Design review of a minibinder against a Bacillota flavodoxin domain-containing protein

The starting design was a helical minibinder of 71 residues, modelled against a flavodoxin domain-containing protein from Bacillota, where it lay mostly across surface loops. Its pose and every change in binding described here came from computational prediction, not from experiment.

Target sequence: MEMAVQYYSKSGNTKKLANAIAKEVGCRALTIDEELEGKVDLLFLGASVYWNGIDKKVKDYIKSLNPLRVKRVAIFSTSAMAERAFPEIKKLLMEKGITVEERNYYCRGQFTAMHRGRPNEDDLKQAEEFAKTFLEEGRN

Starting binder sequence: PSPETRRRQKELLERALQILDETDDPHELNKRIVALFDEFAELSEAERMKVMMVLFKAYPEKMAALEELYQ

Predicted complex (target, then binder):
Amino acid sequence: MEMAVQYYSKSGNTKKLANAIAKEVGCRALTIDEELEGKVDLLFLGASVYWNGIDKKVKDYIKSLNPLRVKRVAIFSTSAMAERAFPEIKKLLMEKGITVEERNYYCRGQFTAMHRGRPNEDDLKQAEEFAKTFLEEGRN
Amino acid sequence: PSPETRRRQKELLERALQILDETDDPHELNKRIVALFDEFAELSEAERMKVMMVLFKAYPEKMAALEELYQ
Repeated sequence: MEMAVQYYSKSGNTKKLANAIAKEVGCRALTIDEELEGKVDLLFLGASVYWNGIDKKVKDYIKSLNPLRVKRVAIFSTSAMAERAFPEIKKLLMEKGITVEERNYYCRGQFTAMHRGRPNEDDLKQAEEFAKTFLEEGRN
Repeated sequence: PSPETRRRQKELLERALQILDETDDPHELNKRIVALFDEFAELSEAERMKVMMVLFKAYPEKMAALEELYQ
């Protein structure tokens, strides 16, 4: 099973999750501006969630994905204020014919005086455990 | 919420709106908003989040610029 980790993050909140997941998977976390190598059986895709949704760059990236190259996506995200973005991202991926894993990971990220220090070490450990659930299903 | 919580949330909101009205630079805005919200640390995170939600509705562009500092 070929796995990859990609994310979009300006200040680093979602990047921290991406790096934790990539460590467990045994790969380097890539930005959405970096190209995937070959076919990917499972892509961990990470995005920060703004007050009014996910960044347009992430939406555009999802619209550009090729279902023949990326078979399945597992979603992870951070947000300060908004609820999870999973339903919105899932809808966009399904429109591309890409299978979406129902297992997803979400945590708070710091914004001003809110959620100071998040993602913290416990949040990163939870991201690692999230990634491990896909590894325990075996490698084919 | 208690009457005192509502009074403190209103006070926080009024002062935050003034900062947003007067401040254009996202870095200065960040410093002022952080300092202000810390003065209201007796409010729970949920109680302060309710005020923050109103700020996003009132000054969507300035709050989006602030959000980018943390994303």

From the binder's second helix, I33 and V34 rested on target T112, and D38 formed a salt bridge with target R116. In the third helix, E45 hydrogen-bonded to target H115, while M49, M52, M53, F56 and K57 spread over target W51, M81, F111 and M114. The fourth helix set M63, L66, E67 and Y70 against target F111 and its surroundings, and the terminal Q71 reached the target loop at S9 to S11. All mutations were in the binder, and each design was compared with the current lead, initially this starting design.

1. M63L and Q71W together were predicted to diminish binding. Binder M63 had packed against target F111, which the shorter leucine only grazed. W71 lost the glutamine's hydrogen bond to target S48 but kept the backbone bonds to the nearby loop and spread onto target N13, S79, A80 and G109. Either a looser fit at F111 or the bulk of tryptophan could have been responsible, and neither mutation was kept.

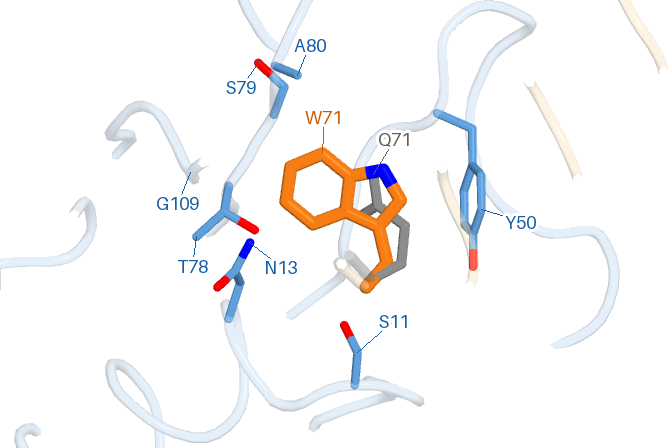
Q71W is shown with target S11, N13, Y50, S79 and A80 among its neighbours, with the old side chain in gray, the new one in orange and target residues in blue. These views use one predicted model apiece and draw its polar contacts as dashes; the text counts only contacts that most of the models share.

2. The combination of F56L, E67K and E68Q was predicted to diminish binding. Binder F56 had bridged target W51, M81 and F111, whereas leucine reached only W51. K67 lost the glutamate's hydrogen bond to the target W51 backbone and its packing on F111, and position 68 remained peripheral. Thinner coverage of this hydrophobic patch was a plausible cost, though it could not be assigned to one mutation.

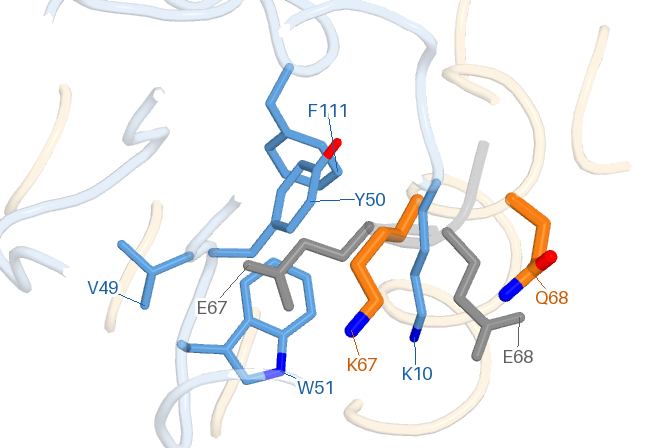
E67K and E68Q are shown with target K10, V49, Y50, W51 and F111.

3. Binding was predicted to diminish with E68G and L69R. Both positions made only glancing contact near target K10 and S11, before and after. Elsewhere, binder I33 and L66 left target T112 and binder M52 left target F111, although new contacts formed with target T112 and A113. Glycine may have loosened the fourth helix, or arginine may have been unwelcome near the positive K10.

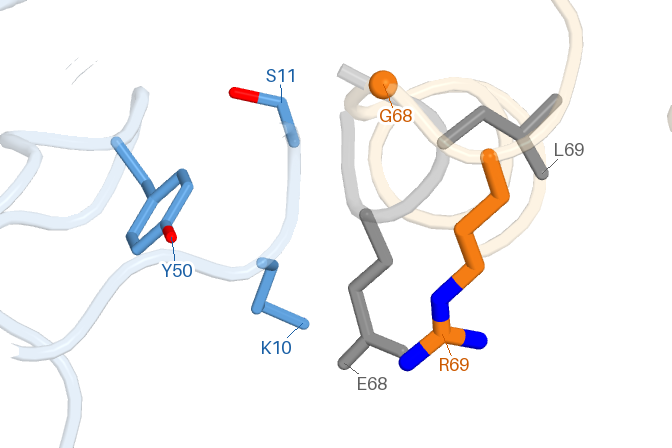
L69R and E68G are shown with target K10, S11 and Y50.

4. Pairing F56M with E67D was predicted to diminish binding sharply. Methionine at 56 held target W51 but gave up M81 and F111. Aspartate at 67 still packed on target Y50 and F111, but its shorter side chain no longer bonded to the W51 backbone. The charge had been preserved, which suggested that reach at 67, the ring at 56, or both mattered.

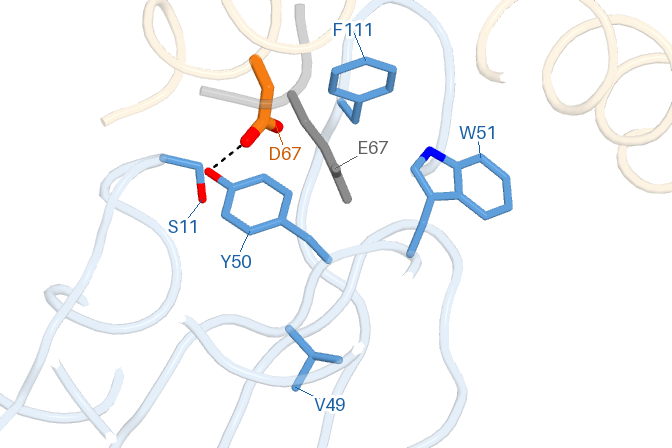
E67D is shown with target S11, V49, Y50, W51 and F111.

5. Q71F alone was predicted to boost binding, and this design became the current lead. The glutamine had packed on target S48 and Y50. Phenylalanine kept those contacts, added target N13, T78, S79, A80 and G109, and still used its backbone to bond with target S9 to S11. The ring seemed to fill a recess that glutamine had left partly empty. Tryptophan had reached much the same recess in design 1, so its larger size or the accompanying M63L may have explained the difference.

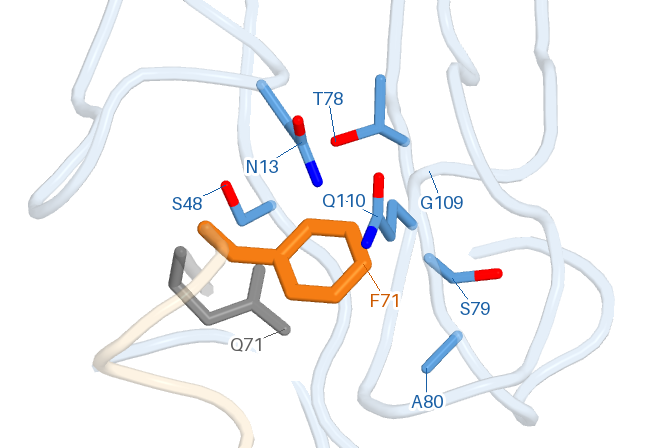
Q71F is shown with target N13, S48, T78, S79, A80, G109 and Q110.

6. E68W was predicted to leave binding about the same. In the current lead, binder E68 had formed a salt bridge with target K10 and a backbone hydrogen bond to target S11. Tryptophan exchanged these for packing on target K10 and Y50. The salt bridge thus appeared replaceable, as exposed ones often are, and the mutation was not adopted.

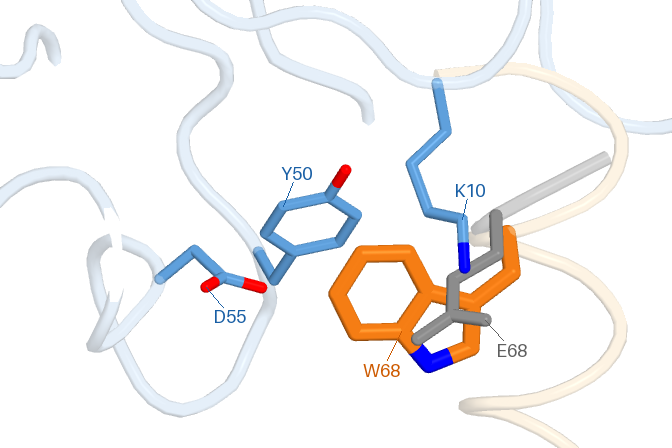
E68W is shown with target K10, Y50 and D55.

7. With V34T, M53V and E68A, predicted binding was essentially unchanged. Threonine, similar in shape to valine, stayed on target T112 and added A113. V53 retained target W51 but lost M81, and A68 gave up the salt bridge to target K10. Binder L66 regained target T112, so small gains may have offset small losses. The current lead stayed in place.

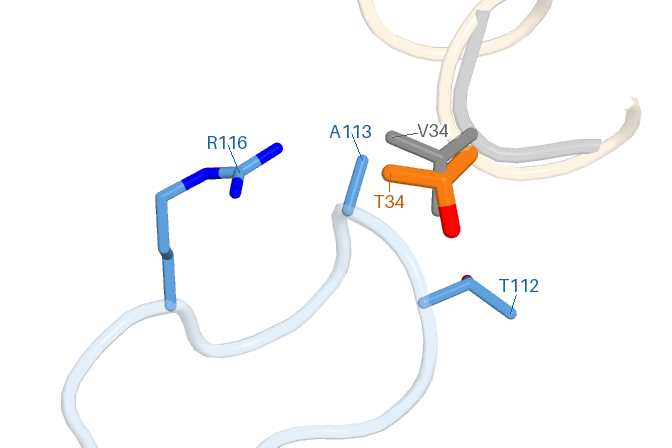
V34T is shown with target T112, A113 and R116.

8. V34T and M53V, this time with E68 left intact, made no appreciable difference to predicted binding. T34 again lay against target T112 and A113, and V53 against target W51 alone. Comparison with design 7 indicated that glutamate offered little over alanine at 68. The contact between binder M53 and target M81 also looked dispensable.

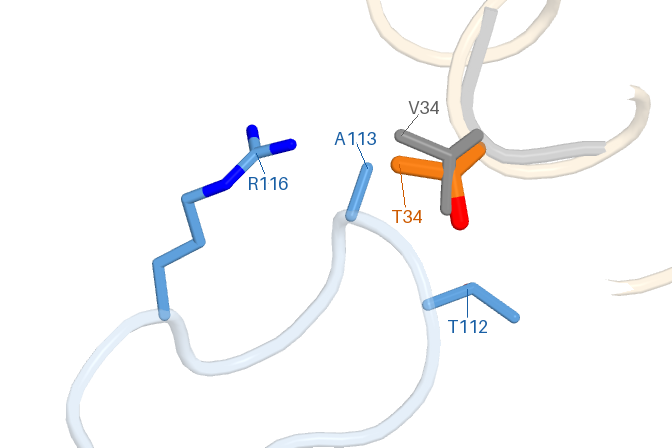
The V34T mutation is shown beside target T112, A113 and R116.

9. L66R was predicted to diminish binding severely. The leucine had packed on target F111, and with arginine the binder could no longer be placed reliably, so no new contacts could be read. A charged group was probably hard to accommodate among the nonpolar side chains gathered around that ring.

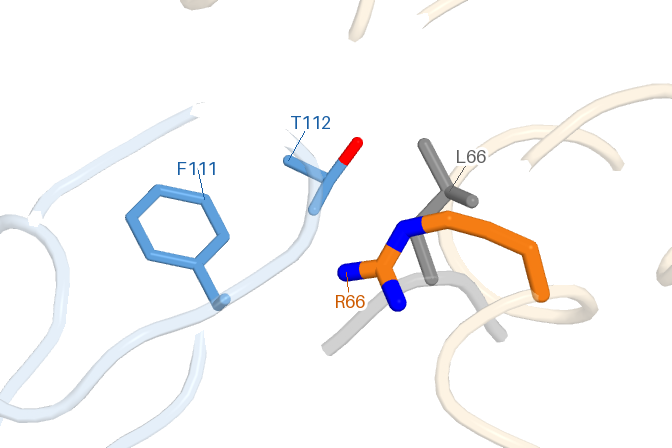
L66R is shown with target F111 and T112.

10. M53G with F56R was also predicted to diminish binding greatly. Both original side chains had covered target W51 and M81, with binder F56 extending to target F111. The model found no dependable pose for the variant. Glycine removed a side chain and tends to destabilize helices, while arginine brought charge to a hydrophobic patch, so either could have disrupted the interface.

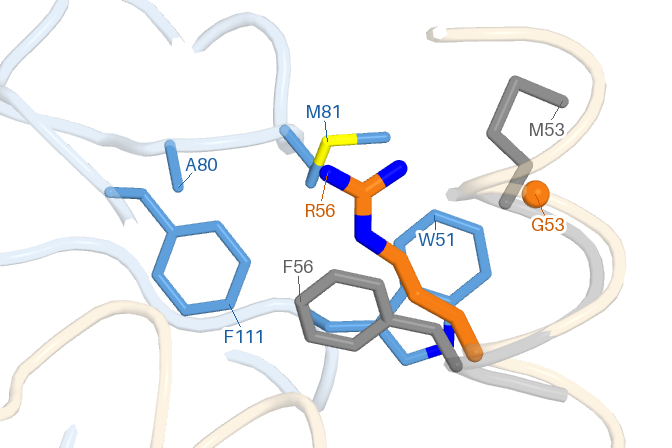
F56R and M53G are shown on the earlier design's pose, with target W51, A80, M81 and F111.

11. Predicted binding held roughly steady with V34T, K57R and E68A. Binder K57 had packed along target W51, which arginine merely brushed. T34 added target A113 as before, and A68 lost its hold on target K10. Close packing by residue 57 did not seem essential in this combination, and none of the mutations was carried forward.

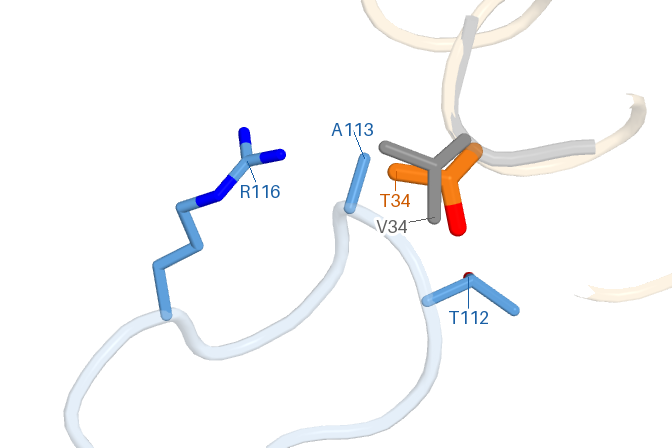
V34T is shown next to target T112, A113 and R116.

12. V34T and E68A by themselves were predicted to have little effect on binding. T34 packed on target T112 and A113, A68 lacked the salt bridge to target K10, and binder M52 slipped off target M114. The match with designs 7 and 11 suggested that M53V and K57R had each been close to neutral there.

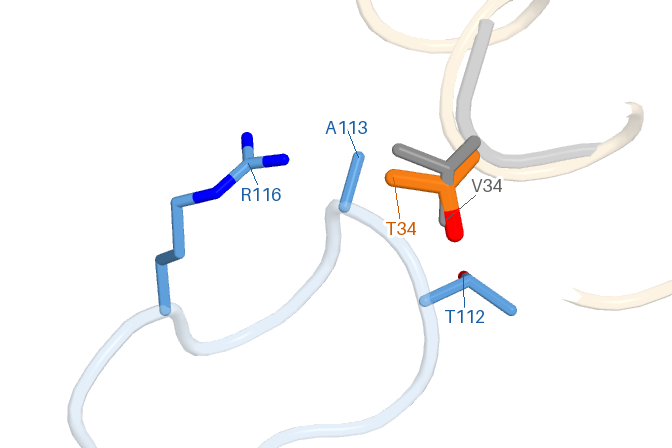
Target T112, A113 and R116 are shown around V34T.

13. A large drop in binding was predicted for E45R, P60V and Y70F. Binder E45 had hydrogen-bonded to target H115, and P60 had only skimmed target N52. Binder Y70 had packed on target Q110, F111 and T112 and bonded to the T112 backbone. The variant's placement was too uncertain to interpret. Losing the tyrosine hydroxyl, reversing the charge at 45 and altering the fold at the proline were all possible causes.

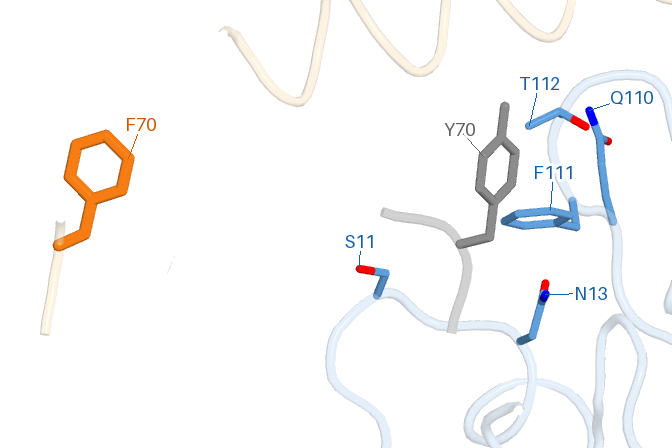
Y70F is shown on the earlier design's pose, with target S11, N13, Q110, F111 and T112.

14. The single mutation V34L was predicted to diminish binding. Leucine kept the valine's contact with target T112 and added A113, which binder F37 also reached. The contacts did not explain the loss, since threonine had touched the same residues without apparent harm. The position may prefer a compact side chain branched close to the backbone.

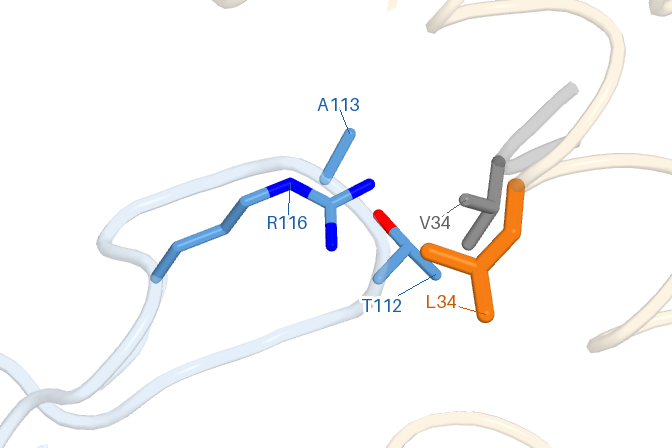
V34L is shown with target T112, A113 and R116.

15. R48Y, M53V and E68A together were predicted to boost binding, and all three passed into the current lead. Binder R48 had hardly met target A113 and M114, whereas tyrosine packed on M114. V53 kept target W51, and A68 touched target K10 without a salt bridge. Binder F71 also gained a backbone bond to target Y50 and packing on Q110. An aromatic ring suits a methionine surface, and the other two mutations had looked neutral earlier, but R48Y was not tested alone, so the gain belonged to the set.

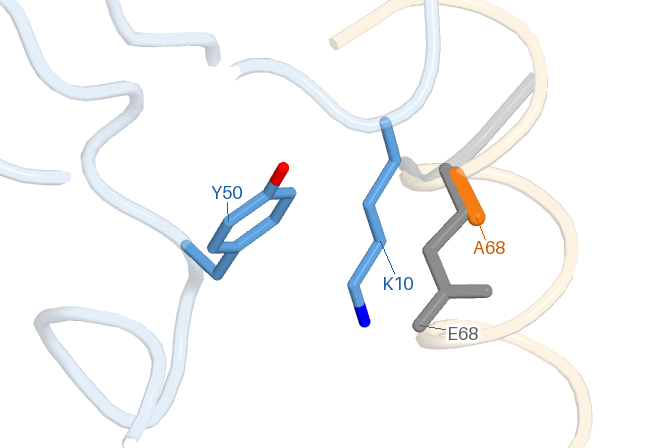
E68A is shown with target K10 and Y50.

16. E45V was predicted to leave binding much as it was, and it was not kept. The glutamate's hydrogen bond to target H115 gave way to a faint touch from valine, while binder L66 picked up target T112. That bond apparently contributed little, although this said nothing about the arginine tried in design 13.

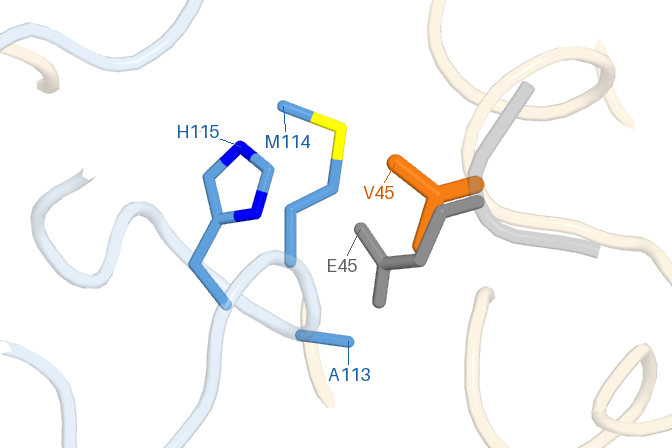
E45V is shown with target A113, M114 and H115.

17. On its own, F56V was predicted to diminish binding. Valine still met target W51 and M81 but fell short of F111. Binder K57 also left target W51, and binder F71 lost its recently gained contacts with target Y50 and Q110. This isolated a cost at position 56. Leucine and methionine had likewise missed F111, supporting the inference that the phenylalanine ring was needed to span the patch.

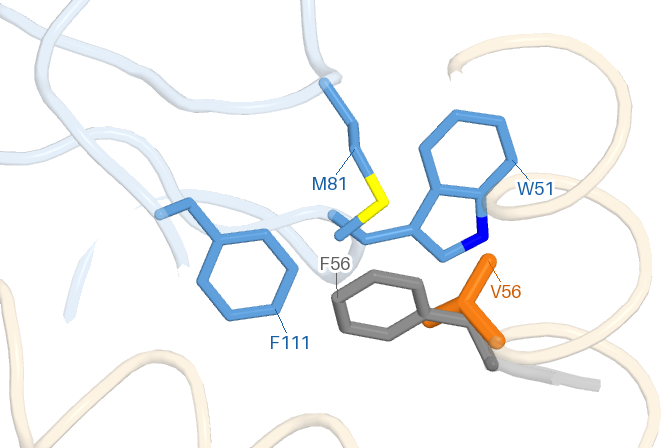
F56V is shown with target W51, M81 and F111.

18. Y48W and V53I were jointly predicted to boost binding, and both were kept. Tryptophan extended the tyrosine's packing on target M114 to A113, and isoleucine stayed on target W51, while binder F71 lost a contact with target F111. Larger nonpolar side chains may have covered both ends of the hydrophobic surface more fully, though their contributions were not separated.

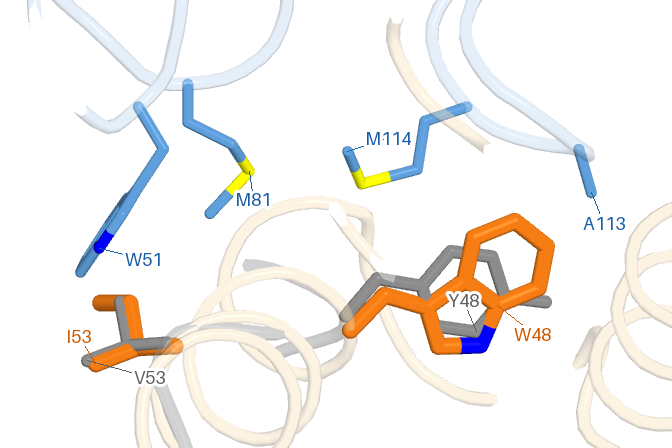
Y48W and V53I are shown with target W51, M81, A113 and M114.

Design 18 was the best overall. It differed from the start by R48W, M53I, E68A and Q71F, had a confidently modelled interface, and was predicted to bind far more strongly.

Final binder sequence: PSPETRRRQKELLERALQILDETDDPHELNKRIVALFDEFAELSEAEWMKVMIVLFKAYPEKMAALEALYF

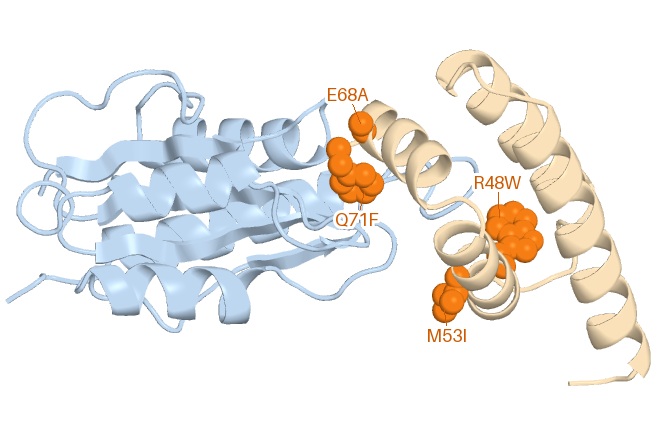
The whole final complex is shown with the target in pale blue, the binder in pale orange and the side chains that differ from the start as orange spheres.

The predictions favored a binder that covered the hydrophobic surface of target W51, M81, F111 and M114 and filled the recess by target S48, S79 and A80. The clearest preferences were phenylalanine at binder 71 for the recess, with its backbone bonded to the target's S9 to S11 loop, and phenylalanine at 56 and leucine at 66 against target F111. An aromatic residue at binder 48 over target M114 and a branched nonpolar one at 53 on target W51 featured in improved combinations. Binder M63, E67 and Y70 seemed worth preserving, the last two for their bonds to the target backbone, though each was changed only alongside other residues.

The predictions tolerated valine at binder 45, threonine at 34, arginine at 57, and alanine or tryptophan at 68. They disfavored arginine at 66, leucine at 34, and every replacement tried at 56, as well as both combinations that put glycine in a helix. Added contacts did not always bring better predicted binding, and a close nonpolar fit appeared to matter more than the polar bonds to target K10 and H115.